Changes to a helical minibinder against ribosomal protein bS16

The binder covers the exposed face of a β-sheet on the bacterial small ribosomal subunit protein bS16, together with neighbouring loops and a stretch of helix. The sheet and loops present a mix of aromatic and charged side chains, and the helix offers aliphatic and acidic ones. The binder, 78 residues long, lays two helices across this surface.

Target sequence: MAVKIRLQRFGKKKQPFYRIVVADSREPRDGKYIESVGWYNPLPEPMQIEIKEDRVIHWLKKGAIPTDTVKALLRRKGIWLKWSLMKQGKDEAFIQAEYEKWLQLQVNREKREKEKKERSRLRKKQKKESGSEQGEAPSQEG

Starting binder: MTRKEIKEEIERLERAIKFLKKEKSSKLDPYWDMLNSGKLSYDEQKEVYKIQRPIAAYYNKRIIPLQREVRELEGLLQ

Predicted starting complex, target first:
């Protein structure tokens, strides 16, 4: 039985909201889940990501496989870093120290993301005024 | 600020962060328990998320700036 940690769409229409769920890989993406361990709402600014770290780590220790999209959220919250170090056999003190270094890098990353969004907003505005027909691809979340 | 003062401020901020995280968990855990009870309909789960989200936002709005301040102060210590 393969267990996955994946996003489950929970919102309607133009208001997407995602649950982060642990589920049997054989279940449909919108089907039963074993445990809801978080949620992700991309609409607000800043976006809202809530993850029960201890429950995610528990399931990772049991062999659960996160999808690429969930892994990206775990990286954004620093949980994937902690898990990777746990797999290497590092102790809690080492893991905490590396997590604190990561927090510094996160400040810089948030600054770059704000700048990228501002550039994208300005480009959309300028394209509207120029009458350009070229479409814009949205930035992909990392 | 002296290095001693920076270290003391970091410790104060880290205690505040720890307290806020504990309080956040205390406020949110009953709703996680409801969501994972297996007893809620889809619509009832929606209502629980509507309650959880502003609580999480309240605490995150207070925790995140403190975490940034800690990182900035640690940068001063090298």
């Amino acid at each position: 039985m393969a267990v996955k940690i994946r996003l489950q769409r929970f919102g309607k229409k133009k208001q997407p909201f995602y649950r982060i769920v642990v589920a049997d890989s054989r279940e449909p993406r919108d089907g039963k889940y074993i445990e809801s361990v978080g949620w992700y709402n991309p609409l607000p600014e800043p976006m809202q990501i809530e993850i029960k770290e201890d429950r995610v780590i528990h399931w990772l220790k049991k062999g659960a496989i996160p999808t690429d999209t969930v892994k990206a959220l775990l990286r954004r919250k620093g949980i994937w870093l902690k898990w990777s170090l746990m797999k290497q056999g590092k102790d809690e003190a080492f893991i905490q120290a590396e997590y604190e270094k990561w927090l510094q890098l996160q400040v810089n990353r948030e600054k770059r993301e704000k700048e990228k969004k501002e550039r994208s907003r300005l480009r959309k505005k300028q394209k509207k005024e120029s009458g350009s027909e070229q479409g814009e691809a949205p930035s992909q979340e990392g | 600020m002296t290095r001693k003062e920076i270290k003391e401020e970091i410790e104060r901020l880290e205690r505040a962060i720890k307290f806020l995280k504990k309080e956040k968990s205390s406020k949110l855990d009953p709703y996680w328990d409801m969501l994972n009870s297996g007893k809620l309909s889809y619509d009832e789960q929606k209502e629980v998320y509507k309650i959880q989200r502003p609580i999480a936002a309240y605490y995150n709005k207070r925790i995140i700036p403190l975490q940034r301040e800690v990182r900035e102060l640690e940068g001063l210590l090298q």

All structures and outcomes here are computed rather than measured, coming from predicted complexes assessed at their interface. Each round makes a change to the parent, the best design so far, and is judged against it.

Round 1. R68K shortens a basic residue on the binder's second helix that forms a salt bridge with target E110. The variant is predicted to bind about as well as the parent, and the change is not kept. K68 holds no steady contact, but binder R71 now pairs with E110, which may make up for the loss.

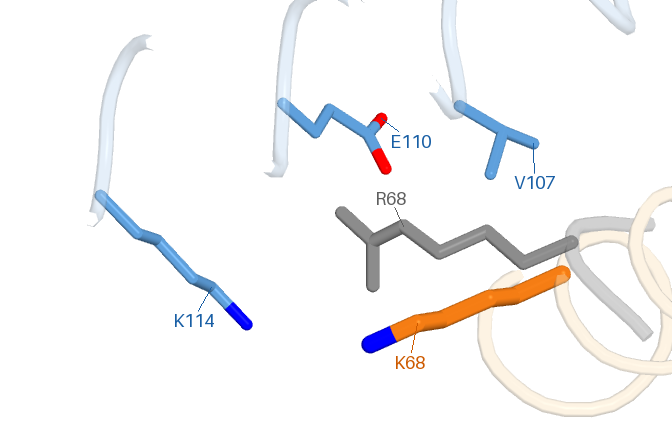
R68K is shown near target V107, E110 and K114, with the old side chain gray, the new one orange and the target's residues blue. Only one of the repeated predictions is pictured each time, with dashes for its possible hydrogen bonds; some don't hold up in repeat predictions, and the text doesn't count them.

Round 2. L35F enlarges a first-helix residue whose backbone hydrogen-bonds to target Y33. The computed affinity trails the parent's by a wide margin, so leucine stays. The variant cannot be placed reliably on the target. A backbone bond does not itself require leucine, so the contacts leave this unexplained, though the ring may be too bulky here.

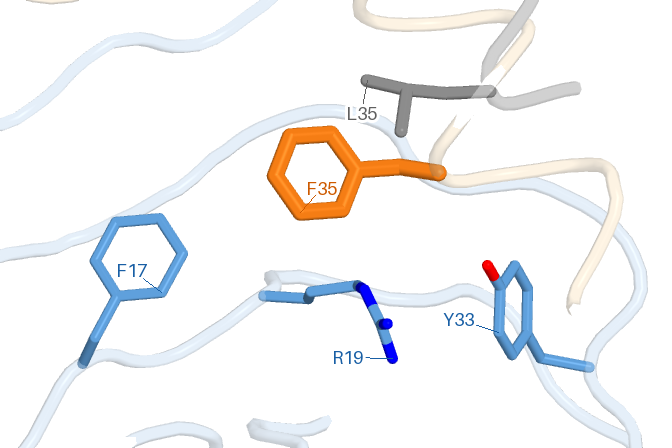
L35F is shown with target F17, R19 and Y33.

Round 3. K46I replaces a second-helix lysine that rests against target F10, close to the like charge of target K12. The variant is expected to bind about as avidly as the parent, which stands. I46 touches both F10 and K12, and binder Y42 gains a hydrogen bond to the backbone of target G11. The repulsion between the lysines apparently costs little.

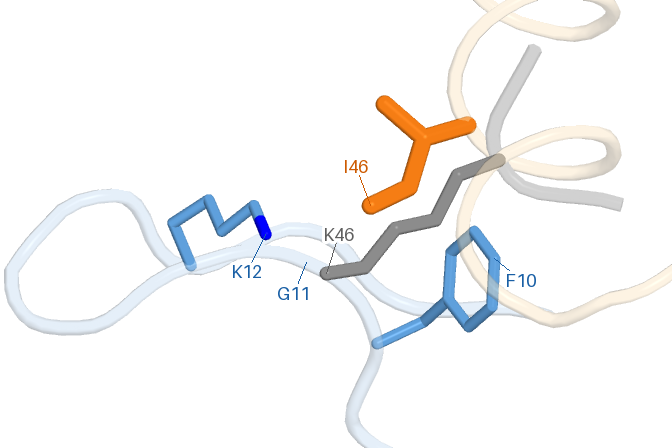
K46I is shown beside target F10, G11 and K12.

Round 4. Y49F removes the hydroxyl from a second-helix tyrosine that sits among target F10, F17, R19 and W39 and hydrogen-bonds to target S36. The change reduces predicted binding and is dropped. No dependable pose emerges. Since the ring is retained, the likely cause is the missing bond to S36, which may fix the ring's position in the aromatic patch.

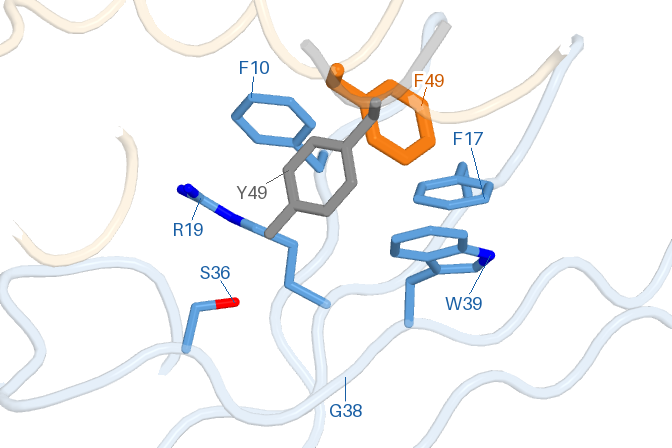
Y49F is shown among target F10, F17, R19, S36, G38 and W39.

Round 5. R53W puts a large aromatic group on the second helix, where arginine lies against target F17 and W39. The variant is modelled to bind about equally, and the parent is unchanged. W53 keeps both contacts and also reaches target N41 and Q48, so touching more of the target brings no evident gain here.

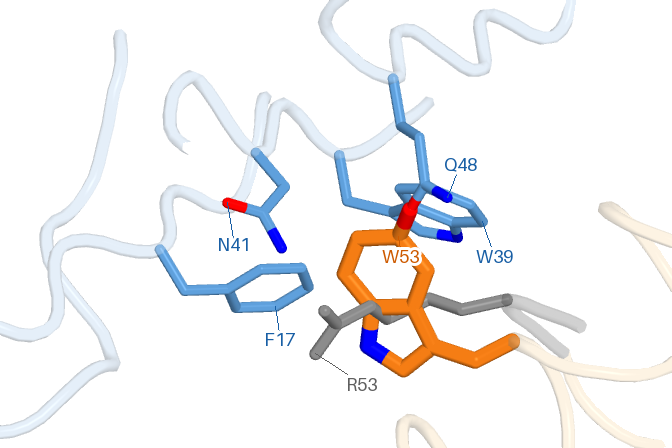
R53W is shown with target F17, W39, N41 and Q48.

Round 6. R53M replaces the same arginine, over target F17 and W39, with methionine. The predicted affinity exceeds the parent's, and this variant becomes the parent. M53 touches the same two rings. Tryptophan also removes the charge without helping, so the benefit plausibly comes from a side chain that is both nonpolar and flexible enough to settle against them.

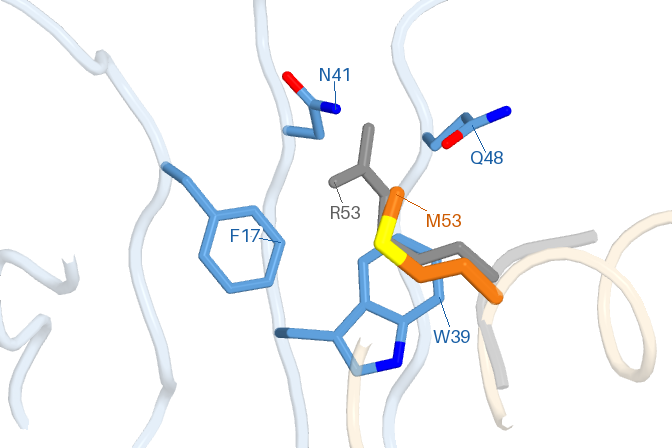
R53M is shown with target F17, W39, N41 and Q48.

Round 7. A56L adds bulk on the second helix, at an alanine that meets target W39 and E50 in the starting complex. The variant is expected to bind far less avidly than the parent and is discarded. Its placement on the target is uncertain. The helix probably runs so close to the sheet here that leucine has no room.

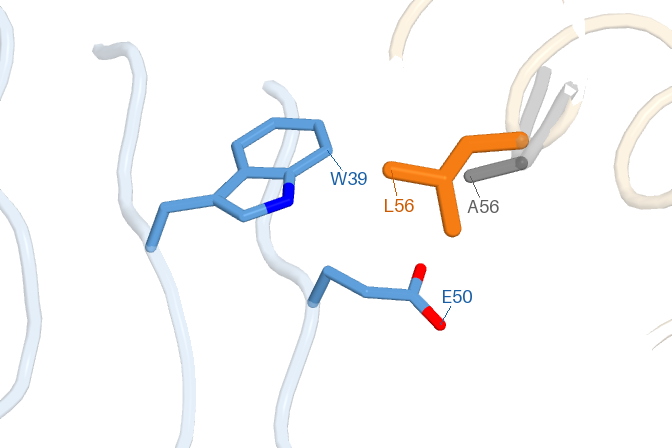
A56L is shown near target W39 and E50, with the variant laid onto the earlier design's pose.

Round 8. N36D puts a negative charge on a first-helix residue that touches target E35 and hydrogen-bonds to the backbone of target S36. Predicted binding falls sharply, and asparagine stays. There is no trustworthy pose to inspect, but the chemistry suggests two penalties: aspartate cannot donate a hydrogen bond as the amide can, and it would repel E35.

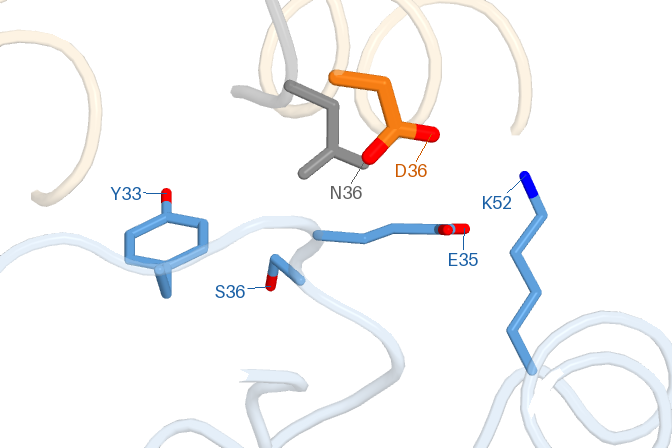
N36D is shown with target Y33, E35, S36 and K52.

Round 9. Q45F replaces a second-helix glutamine that hydrogen-bonds to target R19. The variant is predicted to bind far worse and is not kept. The model finds no convincing arrangement for the complex. Phenylalanine cannot reproduce the amide's bond to R19, and its rigid ring may also crowd the nearby target loops.

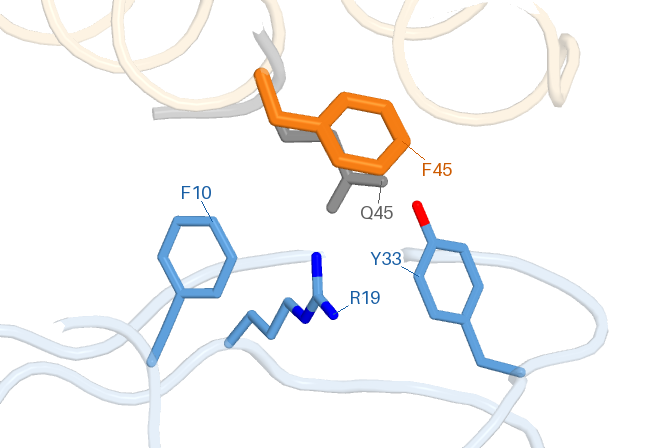
Q45F is shown near target F10, R19 and Y33, with the variant laid onto the earlier design's pose.

Round 10. K24R exchanges one basic residue for another at the first helix's salt bridge with target E50. The computed affinity falls short of the parent's, so lysine is retained. R24 still pairs with E50, and the contacts do not explain the difference.

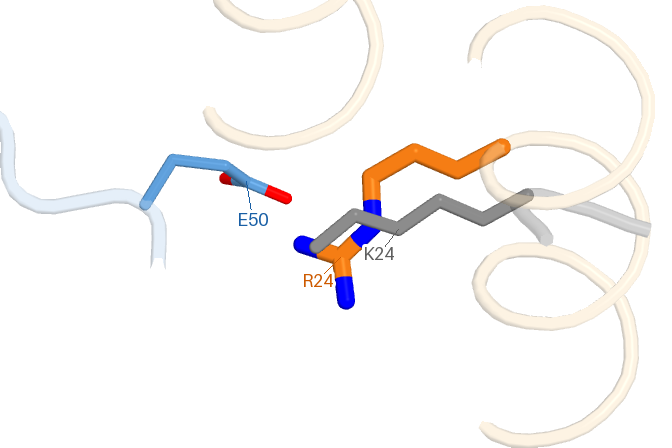
K24R is shown with target E50.

Round 11. D29I puts a branched hydrophobic residue on the first helix, where aspartate forms a salt bridge with target K52. The variant is expected to bind less avidly than the parent and is set aside. I29 finds no lasting partner and the binder adopts a different pose, which suggests that the charge pair helps to position the helix.

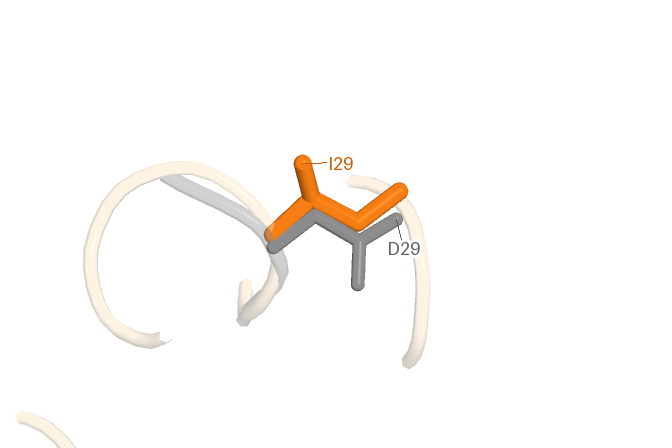
D29I is shown with the old binder laid onto the new pose and no target residue close enough to be drawn.

Round 12. R71Q shortens and neutralises a residue late in the second helix that leans on L103 and V107 of the target helix. The change improves predicted binding and is carried forward. Q71 keeps both contacts and adds a hydrogen bond to the backbone of target Q104. A neutral amide may suit this partly hydrophobic spot better than a long, charged side chain.

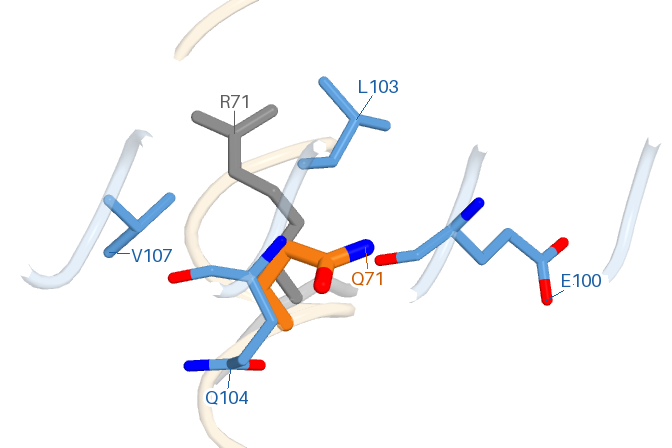
R71Q is shown with target E100, L103, Q104 and V107.

Round 13. A57E lengthens a second-helix residue that only grazes target Q48. The variant is modelled to bind about equally, so alanine remains. E57 lies against Q48 but forms no salt bridge or hydrogen bond with the target, which may be why the added contact counts for little.

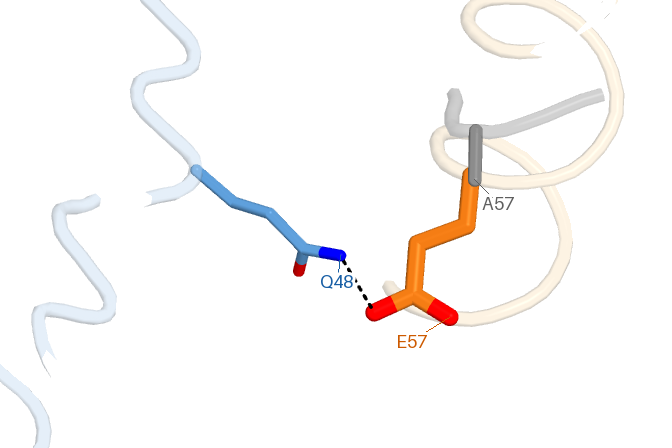
A57E is shown beside target Q48.

Round 14. E74K reverses a charge near the end of the second helix, where glutamate sits close to target E100. The predicted affinity surpasses the parent's, and the change is kept. K74 forms a salt bridge with E100 and binder Q71 gains a hydrogen bond to it, while binder Q45 loses contact with target F10. Turning a repulsion into an attraction is the likely source of the gain.

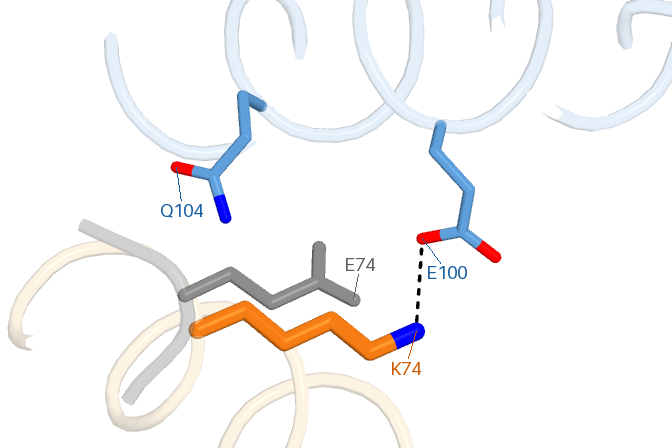
E74K is shown with target E100 and Q104.

Round 15. W32Q removes a large first-helix ring that spreads over target S36, V37, G38, W39 and K52. The variant is expected to bind about as well as the parent, which keeps its tryptophan. Q32 hydrogen-bonds to the backbone of S36. Binder Q52 gains contact with target W39 and binder A56 with target W39 and E50, while binder M53 leaves target N41. The new bond and the repacking may together offset the missing ring.

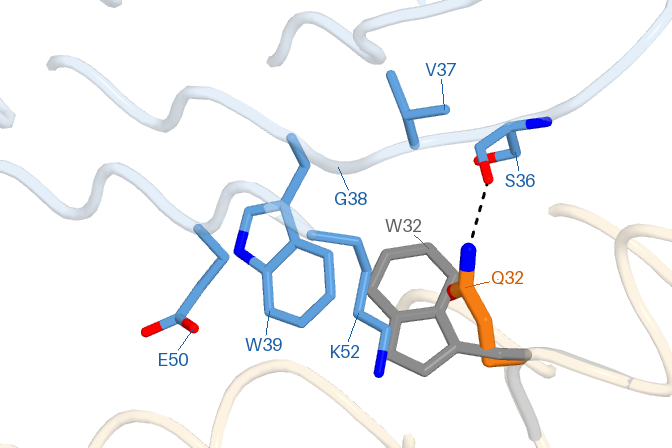
W32Q is shown with target S36, V37, G38, W39, E50 and K52.

Round 16. R68K returns, again at the salt bridge with target E110, but now in a binder with glutamine at 71. It does essentially nothing to predicted binding, and arginine stays. This time K68 makes the bridge itself. Taken with round 1, this suggests that E110 is served about equally by any of these basic partners.

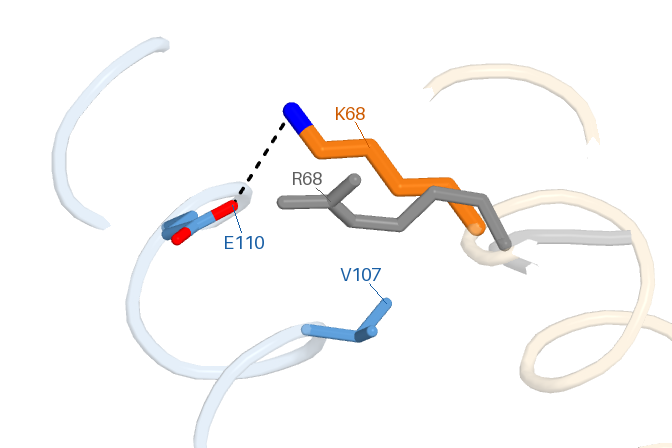
R68K is shown with target V107 and E110.

Round 17. L28H places a polar ring on the first helix, where leucine makes only glancing contact with target E50. The variant is predicted to bind worse and is dropped. H28 meets target W39 and E50, binder A56 gains contact with W39, and binder M53 loses target N41. These contacts give no clear cause, although partly burying a polar ring may cost more than the packing returns.

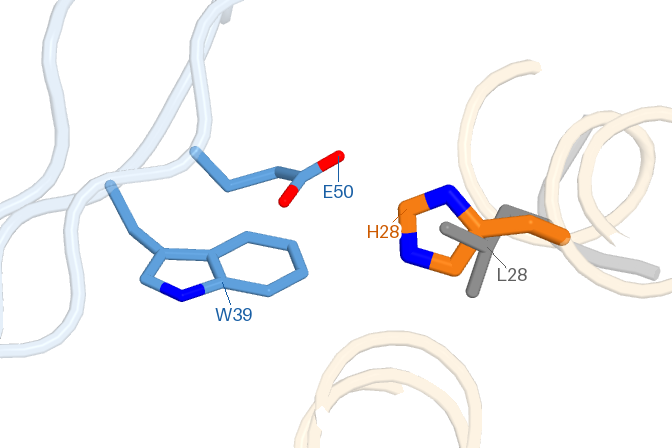
L28H is shown with target W39 and E50.

Round 18. Q52M puts a nonpolar side chain of similar length in place of a second-helix glutamine that just brushes target W39. The computed affinity exceeds the parent's, and the change is kept. M52 lies against W39 and binder A56 also closes on that ring, while binder M53 loses target N41. Those two shifts also accompany W32Q and L28H without a gain, so the methionine's own hydrophobic contact is the likelier reason.

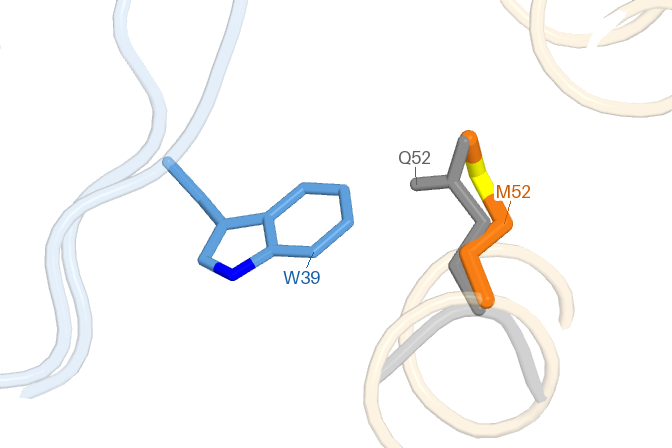
Q52M is shown against target W39.

The best design overall comes from round 18 and carries Q52M, R53M, R71Q and E74K. It is predicted to bind far better than the starting binder, and its interface is modelled with confidence.

Final binder: MTRKEIKEEIERLERAIKFLKKEKSSKLDPYWDMLNSGKLSYDEQKEVYKIMMPIAAYYNKRIIPLQREVQELKGLLQ

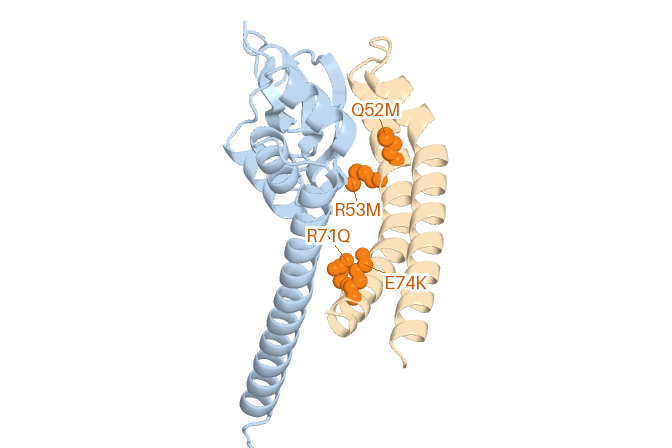
The whole final complex is shown with the target pale blue, the binder pale orange and the side chains that differ from the start as orange spheres.

The predictions favour a binder built around the target's aromatic patch of F10, F17 and W39. Binder Y49 touches all three rings and does better with its hydroxyl, which bonds to target S36. Flexible, nonpolar methionines are favoured at binder positions 52 and 53, and position 56 does best kept small. Binder W32 covers much of the adjacent strand, although glutamine serves about as well.

Around that core, the predictions favour matched polar groups: binder N36 against the backbone of target S36, binder Q45 against target R19, and binder K24 and D29 opposite target E50 and K52. Along the target helix they favour glutamine at binder 71 and lysine at binder 74, both engaging target E100, and accept either arginine or lysine at binder 68 facing target E110.

The changes to avoid most, on these predictions, are added bulk at binder positions 35, 45 and 56 and an acid at 36. Phenylalanine at 49, arginine at 24, histidine at 28 and isoleucine at 29 are also disfavoured. Extra contact alone, as with binder W53 or E57, brings no predicted gain; the favoured side chains appear to be those that match their part of the target in size, charge and polarity.